Fitting an antibody to a bacterial toxin

The target is a toxin from the Cyanobacteriota/Melainabacteria group. Its site is a helical surface rich in acidic side chains, with some hydrophobic ones among them. All structures and binding outcomes here are computed, and none comes from an experiment.

Target: MSRLKFANTARKDLQQIHDFISEDNEVAAERVIDSLESRCRTLVDMPHVGRKRDELAPGLRSVTQGNYVILYISTASGVFIVRVLHSKMDIENIPLFDS

Starting antibody variable domains: VH: QVQLPESGPRLVKPSETLSLTCSVSGESVSNPEVYWTWIRQHPGKGLEWIGNIYYRGRASYSPSLKTRLTISIDTSKNQFYLRLNSATAADTAVYYCARRPSRLPLFSGGPYGLDVWGQGTTVTVSS VL: DIVMTQSPLSLPVTPGEPASISCRSSQSLLNISGYNFLDWYLQKPGQSPQLLIYLASNRASGVPDRFSGSGSGTYFTLKISRVEAEDVGVYYCMQSLQLPLTFGQGTKVEIK

Predicted structure:
Amino acid sequence: MSRLKFANTARKDLQQIHDFISEDNEVAAERVIDSLESRCRTLVDMPHVGRKRDELAPGLRSVTQGNYVILYISTASGVFIVRVLHSKMDIENIPLFDS
Amino acid sequence: QVQLPESGPRLVKPSETLSLTCSVSGESVSNPEVYWTWIRQHPGKGLEWIGNIYYRGRASYSPSLKTRLTISIDTSKNQFYLRLNSATAADTAVYYCARRPSRLPLFSGGPYGLDVWGQGTTVTVSS
Amino acid sequence: DIVMTQSPLSLPVTPGEPASISCRSSQSLLNISGYNFLDWYLQKPGQSPQLLIYLASNRASGVPDRFSGSGSGTYFTLKISRVEAEDVGVYYCMQSLQLPLTFGQGTKVEIK
């Protein structure tokens, strides 16, 4: 059975996204978080839909949702969300995995 | 265990400001996963949401009270506050503070809804 | 604002028998992620409200399994499979999809 899991780094990313938006607009923050969760769940059914990002890490893939890029790995047990980053970030220069 | 005792004057004169404090214990108000909430209940009637505050953000207010209402937070005292200006008899109610988790805990299967309530404090607006 | 309408407003019950309360919303409470933002609360006599069910069907911590919630969109039901004397009080549904948060009028459950 395929499962959706989030790395600690991705959880921190989502918390920071929510925190930044909630400072001014609670409703917008909740809607952005909902849209990101929905996008992540679609990956369980279609784990290979994302663009291959092997230049960043072996087996890494990406999809977009709104202003965000979701970096994930497809595994035998499901989908593992590694990061959720703003699309304007220079992803090639950002630590992707837990430090 | 999280507790949210409310405090403040029980009697408020018409036209004066109704001021209440919620003292949070067992958790920091500086919680990015929580909206700190005020609810009231008029005598013999149902529940009415008054507003929320996020510890770093602006408060959200019920449209019916917005012009008279200020909700604020003091992270150093671990408290949040309700101020309702120009009180009338229609503001007589039991006032509750409550905790409302954000949607973030849903990623980890956490709870949602108004999951912790204070015991309530009765405020009467009368001459 | 989303209007929440409960039925019945008064529900006399016999201990040991099932009870059911319905809640309708003026707009769908189903979000893009598939959650229904409908919660149920019980206010026992002389007490603060307590959360029973969140997101239509999830029991809050410590809530007995005789309480169950169901429904989607605009119509929701709270069921008590076998009513006990401690279950008396006023039950409220609340939508948490958008601000302002809004409650139903309440359903008073009493022993016959």

Numbering is sequential along each chain. Each step mutates the working design, the best so far, and is compared with it.

Problem. Is histidine in place of heavy-chain Tyr35, in CDR-H1, an improvement or a regression?

Solution. A large predicted regression. Tyrosine hydrogen-bonds to the target's His18, Ser22 and Glu30 and packs against Glu26 and Glu30. The variant has no reliable pose; histidine may be too short to span these partners.

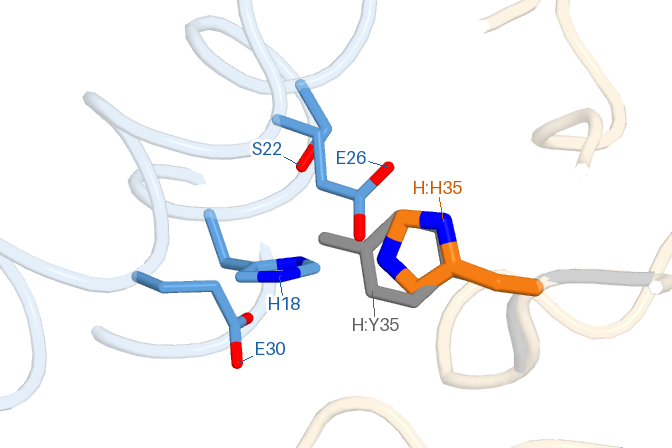
Histidine (orange) in place of heavy-chain Tyr35 (gray), overlaid on the earlier pose with target His18, Ser22, Glu26 and Glu30 (blue). Throughout, dashed lines are the polar contacts of just the one model drawn; the description keeps to bonds found in a majority of the models.

Problem. What does lysine in place of heavy-chain Ser60, in CDR-H2, do to binding?

Solution. It greatly weakens predicted binding. Serine hydrogen-bonds to target Glu26. Lysine offers a complementary charge, yet the complex cannot be modelled confidently, perhaps because the long side chain does not fit.

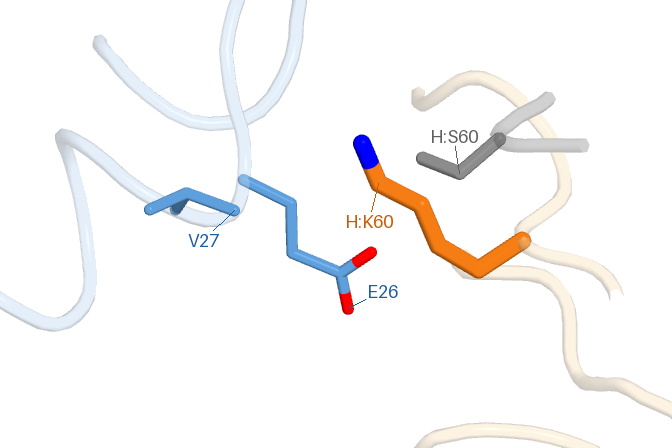
Lysine in place of heavy-chain Ser60, with target Glu26 and Val27.

Problem. How is binding affected by arginine in place of heavy-chain Leu104 and threonine in place of Phe107, both in CDR-H3?

Solution. Very negatively, in the prediction. Leucine packs against target Leu14, Gln15 and His18, and phenylalanine against Phe6, Leu14, Ile33 and Glu37. No dependable pose emerges. Polar replacements probably suit this largely hydrophobic patch poorly, though neither can be blamed alone.

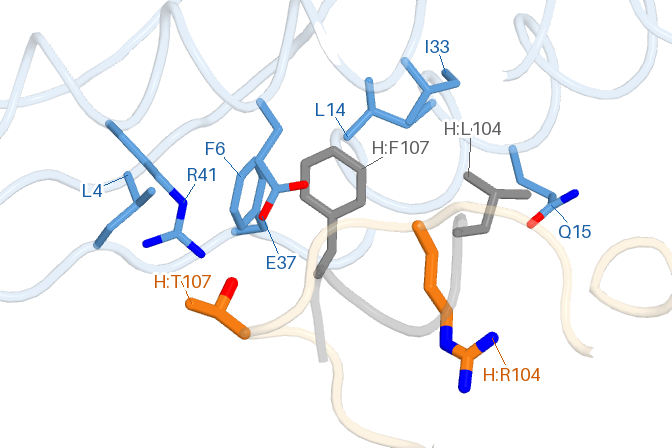
Arginine and threonine in place of heavy-chain Leu104 and Phe107, with target residues including Phe6, Leu14 and Ile33.

Problem. What would you expect from tyrosine in place of light-chain Ser33, in CDR-L1?

Solution. Expect much weaker binding. Serine hydrogen-bonds to the backbone of target Asp34, a close approach that may leave no room for a ring. The variant's placement is uncertain.

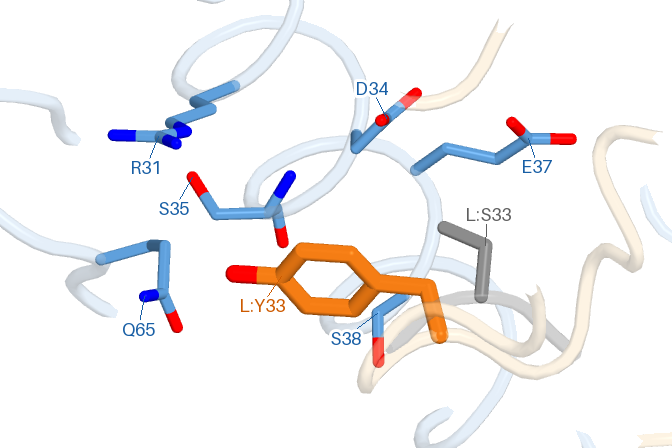
Tyrosine in place of light-chain Ser33, overlaid on the earlier pose near target Asp34, Glu37 and Ser38.

Problem. Suppose CDR-H2 has tryptophan in place of heavy-chain Asn52 and serine in place of Tyr54. Is that an upgrade?

Solution. No, a steep predicted downgrade, with no trustworthy pose. Asparagine hydrogen-bonds to target Glu26, while tyrosine bonds to Asp19 and lies against it and Ser22. Crowding at one position or a gap at the other could be responsible.

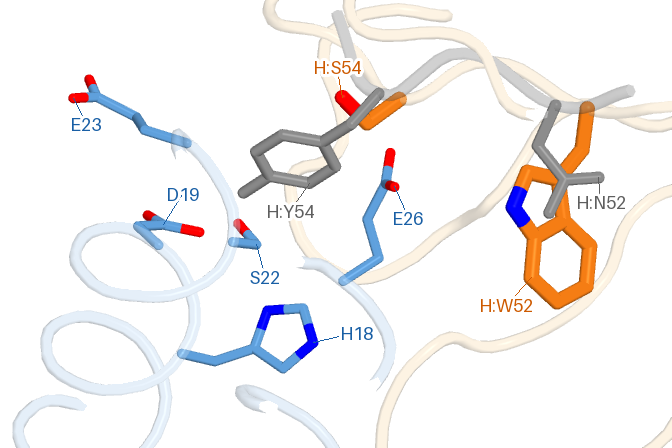
Tryptophan and serine in place of heavy-chain Asn52 and Tyr54, near target Asp19, Ser22 and Glu26.

Problem. Does threonine in place of heavy-chain Arg56, in CDR-H2, improve or worsen binding?

Solution. Predicted binding is far worse, and the pose is unresolved. Arginine forms salt bridges with target Asp19 and Glu23, which threonine probably cannot reach.

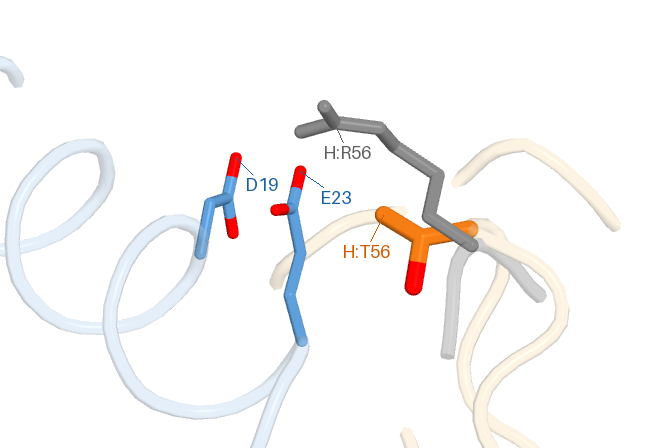
Threonine in place of heavy-chain Arg56, with target Asp19 and Glu23.

Problem. What does alanine in place of heavy-chain Pro105, in CDR-H3, do to binding?

Solution. It strengthens predicted binding and joins the working design. Neither residue keeps steady contact with the toxin, so the effect may come from freeing the loop's backbone. Elsewhere, heavy-chain Tyr55 gains a hydrogen bond to target Asp19, while Tyr35 loses its bond to Ser22.

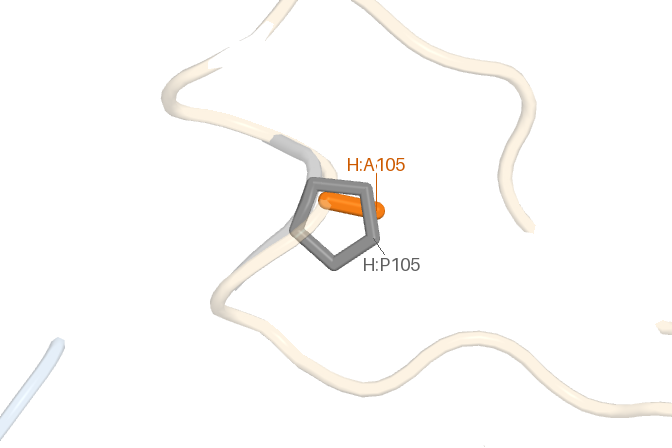
Alanine in place of heavy-chain Pro105, with no target residue close enough to draw.

Problem. How is binding affected by alanines in place of heavy-chain Tyr35 and Tyr54?

Solution. Negatively, as modelled. The tyrosines hydrogen-bond to target His18, Glu30 and Asp19 and supply broad packing surfaces; neither alanine maintains contact. Heavy-chain Asn52 also loses its bond to target Glu26, and new contacts elsewhere apparently do not compensate.

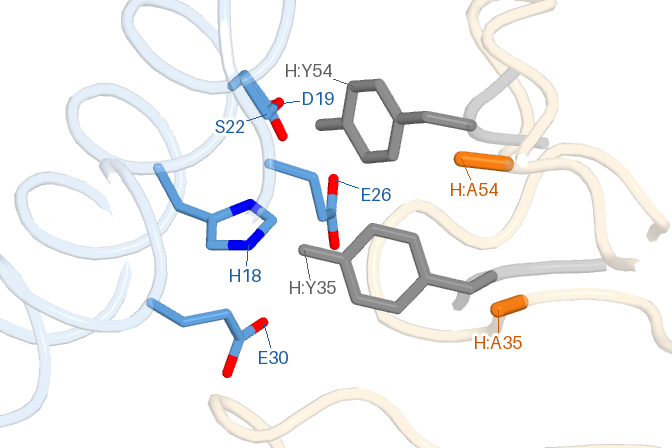
Alanines in place of heavy-chain Tyr35 and Tyr54, with target His18, Asp19, Ser22, Glu26 and Glu30.

Problem. What would you expect from histidine in place of heavy-chain Arg56?

Solution. Expect stronger binding; the mutation is kept. The salt bridges to target Asp19 and Glu23 disappear, but histidine packs against both and against Ser22, to which it also hydrogen-bonds. Taken with threonine's result, this suggests that reach and fit matter more here than charge.

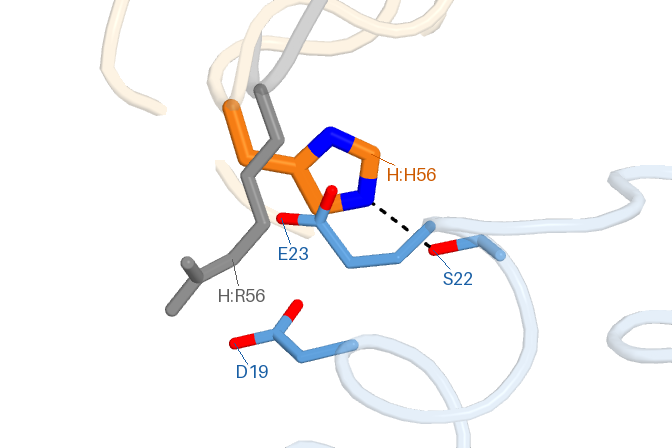
Histidine in place of heavy-chain Arg56, with target Asp19, Ser22 and Glu23.

Problem. Suppose arginine goes in place of heavy-chain Tyr35. Is that an upgrade?

Solution. No, a predicted downgrade. Arginine forms salt bridges with target Glu26 and Glu30 but gives up tyrosine's contact with His18. Heavy-chain Arg103 also loses its bridge to Glu30, perhaps through competition for the same acid.

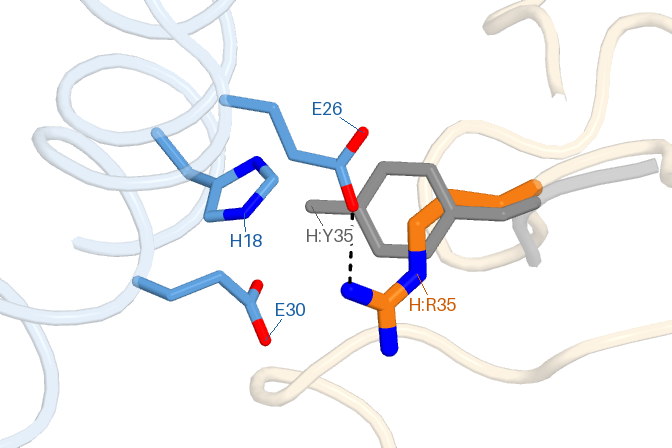
Arginine in place of heavy-chain Tyr35, with target His18, Glu26 and Glu30.

Problem. Is methionine in place of heavy-chain Tyr55, in CDR-H2, an improvement or a regression?

Solution. A large computed regression. Both residues pack against target Asp19, but only tyrosine hydrogen-bonds to it, so the hydroxyl probably matters. Light-chain Leu99 also loses its packing on target Val27.

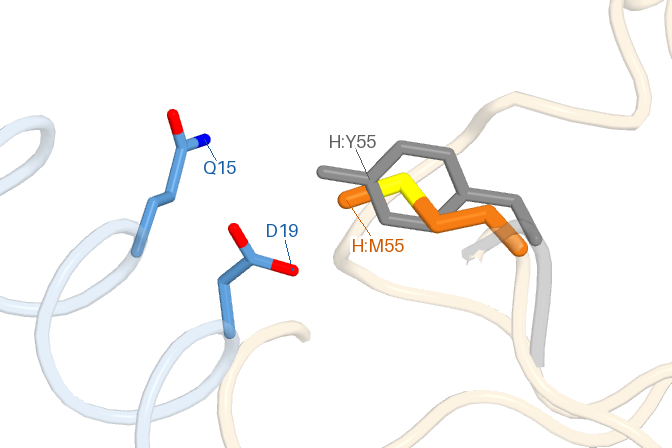
Methionine in place of heavy-chain Tyr55, with target Gln15 and Asp19.

Problem. What do threonine in place of heavy-chain Ser102 and tyrosine in place of Phe107, both in CDR-H3, do to binding?

Solution. They greatly strengthen predicted binding, and both carry forward. Threonine, like serine, only grazes target His18 and Glu30. Tyrosine gives up phenylalanine's contacts with target Phe6, Arg11 and Leu14, keeps Ile33 and Glu37, and adds packing and a hydrogen bond with Asp34. That bond is a plausible contributor, but the step does not separate the mutations.

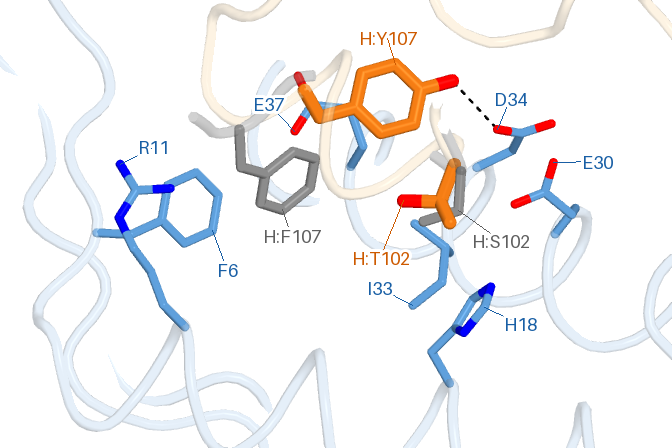
Threonine and tyrosine in place of heavy-chain Ser102 and Phe107, with target residues including His18, Glu30, Ile33, Asp34 and Glu37.

Problem. How is binding affected by lysine in place of heavy-chain Tyr107?

Solution. Very negatively, by prediction. Lysine still packs against target Ile33 and Glu37 and forms salt bridges with Asp34 and Glu37. Exposed charge pairs apparently cannot replace the ring's broad surface.

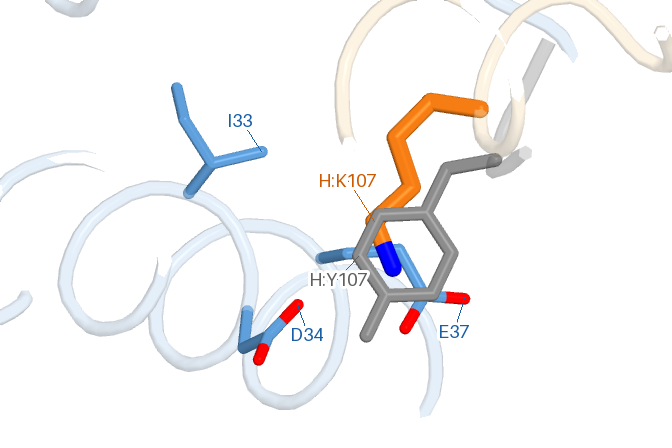
Lysine in place of heavy-chain Tyr107, with target Ile33, Asp34 and Glu37.

Problem. What would you expect from threonine in place of heavy-chain Tyr54?

Solution. Expect far weaker binding. Tyrosine now hydrogen-bonds to target Gln15 and His18 and rests against His18, whereas threonine makes no lasting contact. Heavy-chain Tyr35 loses its packing too, suggesting that the two rings support each other.

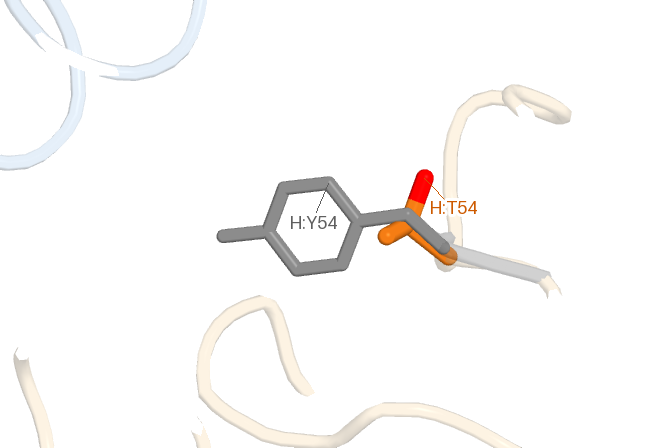
Threonine in place of heavy-chain Tyr54, with the old binder overlaid on the new pose and no target residue near enough to draw.

Problem. Suppose asparagine goes in place of heavy-chain Pro32, in CDR-H1. Is that an upgrade?

Solution. No, more of a wash in predicted binding, so proline stays. Both residues pack against target Gln15, a contact that seems undemanding.

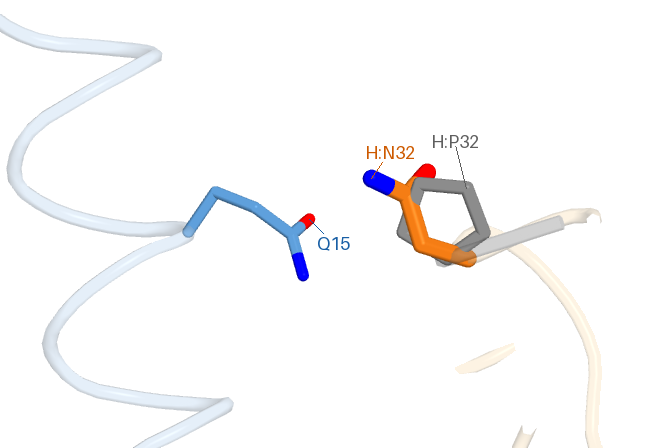
Asparagine in place of heavy-chain Pro32, with target Gln15.

Problem. Is glycine in place of heavy-chain Ser60, with phenylalanine in place of Tyr112 in CDR-H3, an improvement or a regression?

Solution. A predicted regression. Glycine loses serine's hydrogen bond to target Glu26, and phenylalanine loses tyrosine's faint contact with Glu30. Each mutation removes a hydroxyl near an acid, so either could contribute.

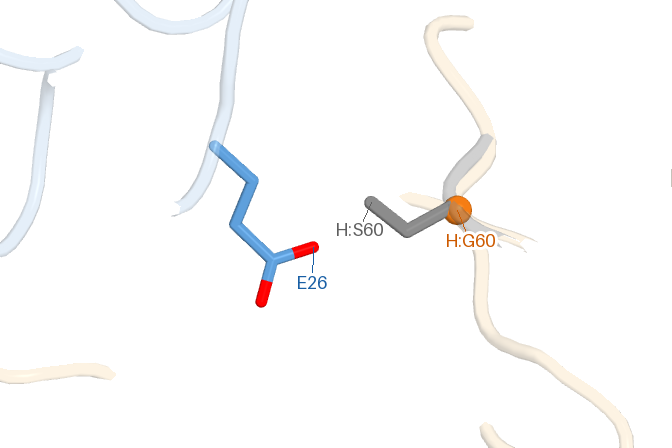
Glycine in place of heavy-chain Ser60, with target Glu26.

Problem. What does asparagine in place of heavy-chain Tyr35 do to binding?

Solution. It sharply weakens predicted binding. Asparagine merely brushes target Glu26, losing tyrosine's bonds and packing with His18 and Glu30. Polarity without the ring's length and surface seems insufficient.

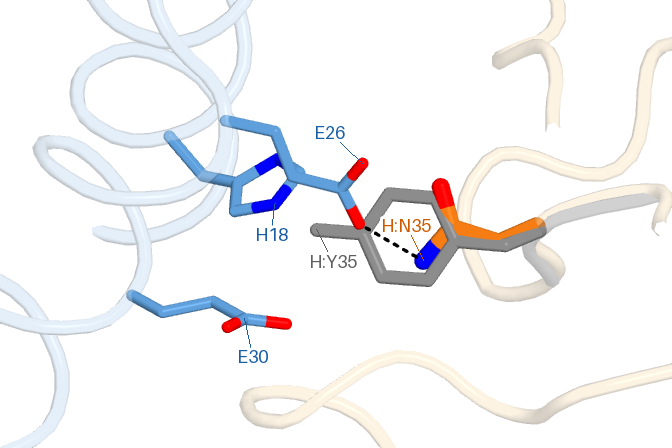
Asparagine in place of heavy-chain Tyr35, with target His18, Glu26 and Glu30.

The best design overall carries heavy-chain His56, Thr102, Ala105 and Tyr107, with the light chain unchanged. Its interface is confidently modelled, and it is predicted to bind far better than the start.

Final design: VH: QVQLPESGPRLVKPSETLSLTCSVSGESVSNPEVYWTWIRQHPGKGLEWIGNIYYHGRASYSPSLKTRLTISIDTSKNQFYLRLNSATAADTAVYYCARRPTRLALYSGGPYGLDVWGQGTTVTVSS VL: DIVMTQSPLSLPVTPGEPASISCRSSQSLLNISGYNFLDWYLQKPGQSPQLLIYLASNRASGVPDRFSGSGSGTYFTLKISRVEAEDVGVYYCMQSLQLPLTFGQGTKVEIK

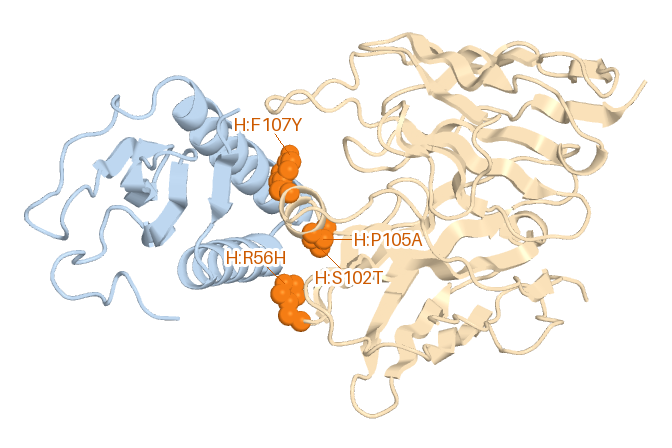
The final complex, with the target pale blue, the binder pale orange and the mutated side chains as orange spheres.

Against this toxin, the predictions favor rings that both pack and hydrogen-bond. These are heavy-chain Tyr35 against target His18, Glu26 and Glu30, Tyr54 against Gln15 and His18, Tyr55 against Asp19, His56 against Ser22 and its acidic neighbors, and Tyr107 against Ile33, Asp34 and Glu37. Small polar residues appear to suit heavy-chain positions 52 and 60, beside target Glu26, and light-chain position 33. Heavy-chain Leu104 covers the hydrophobic patch at target Leu14 and Ile33, and alanine is preferred to proline next door at 105.

Heavy-chain Arg100 and Arg103 supply salt bridges to target Glu26, Glu30 and Asp34, although neither is varied here. The predictions argue against shrinking the contact rings, enlarging the small polar residues, or adding positive charge simply because the site is acidic: every step that introduces lysine or arginine fares worse.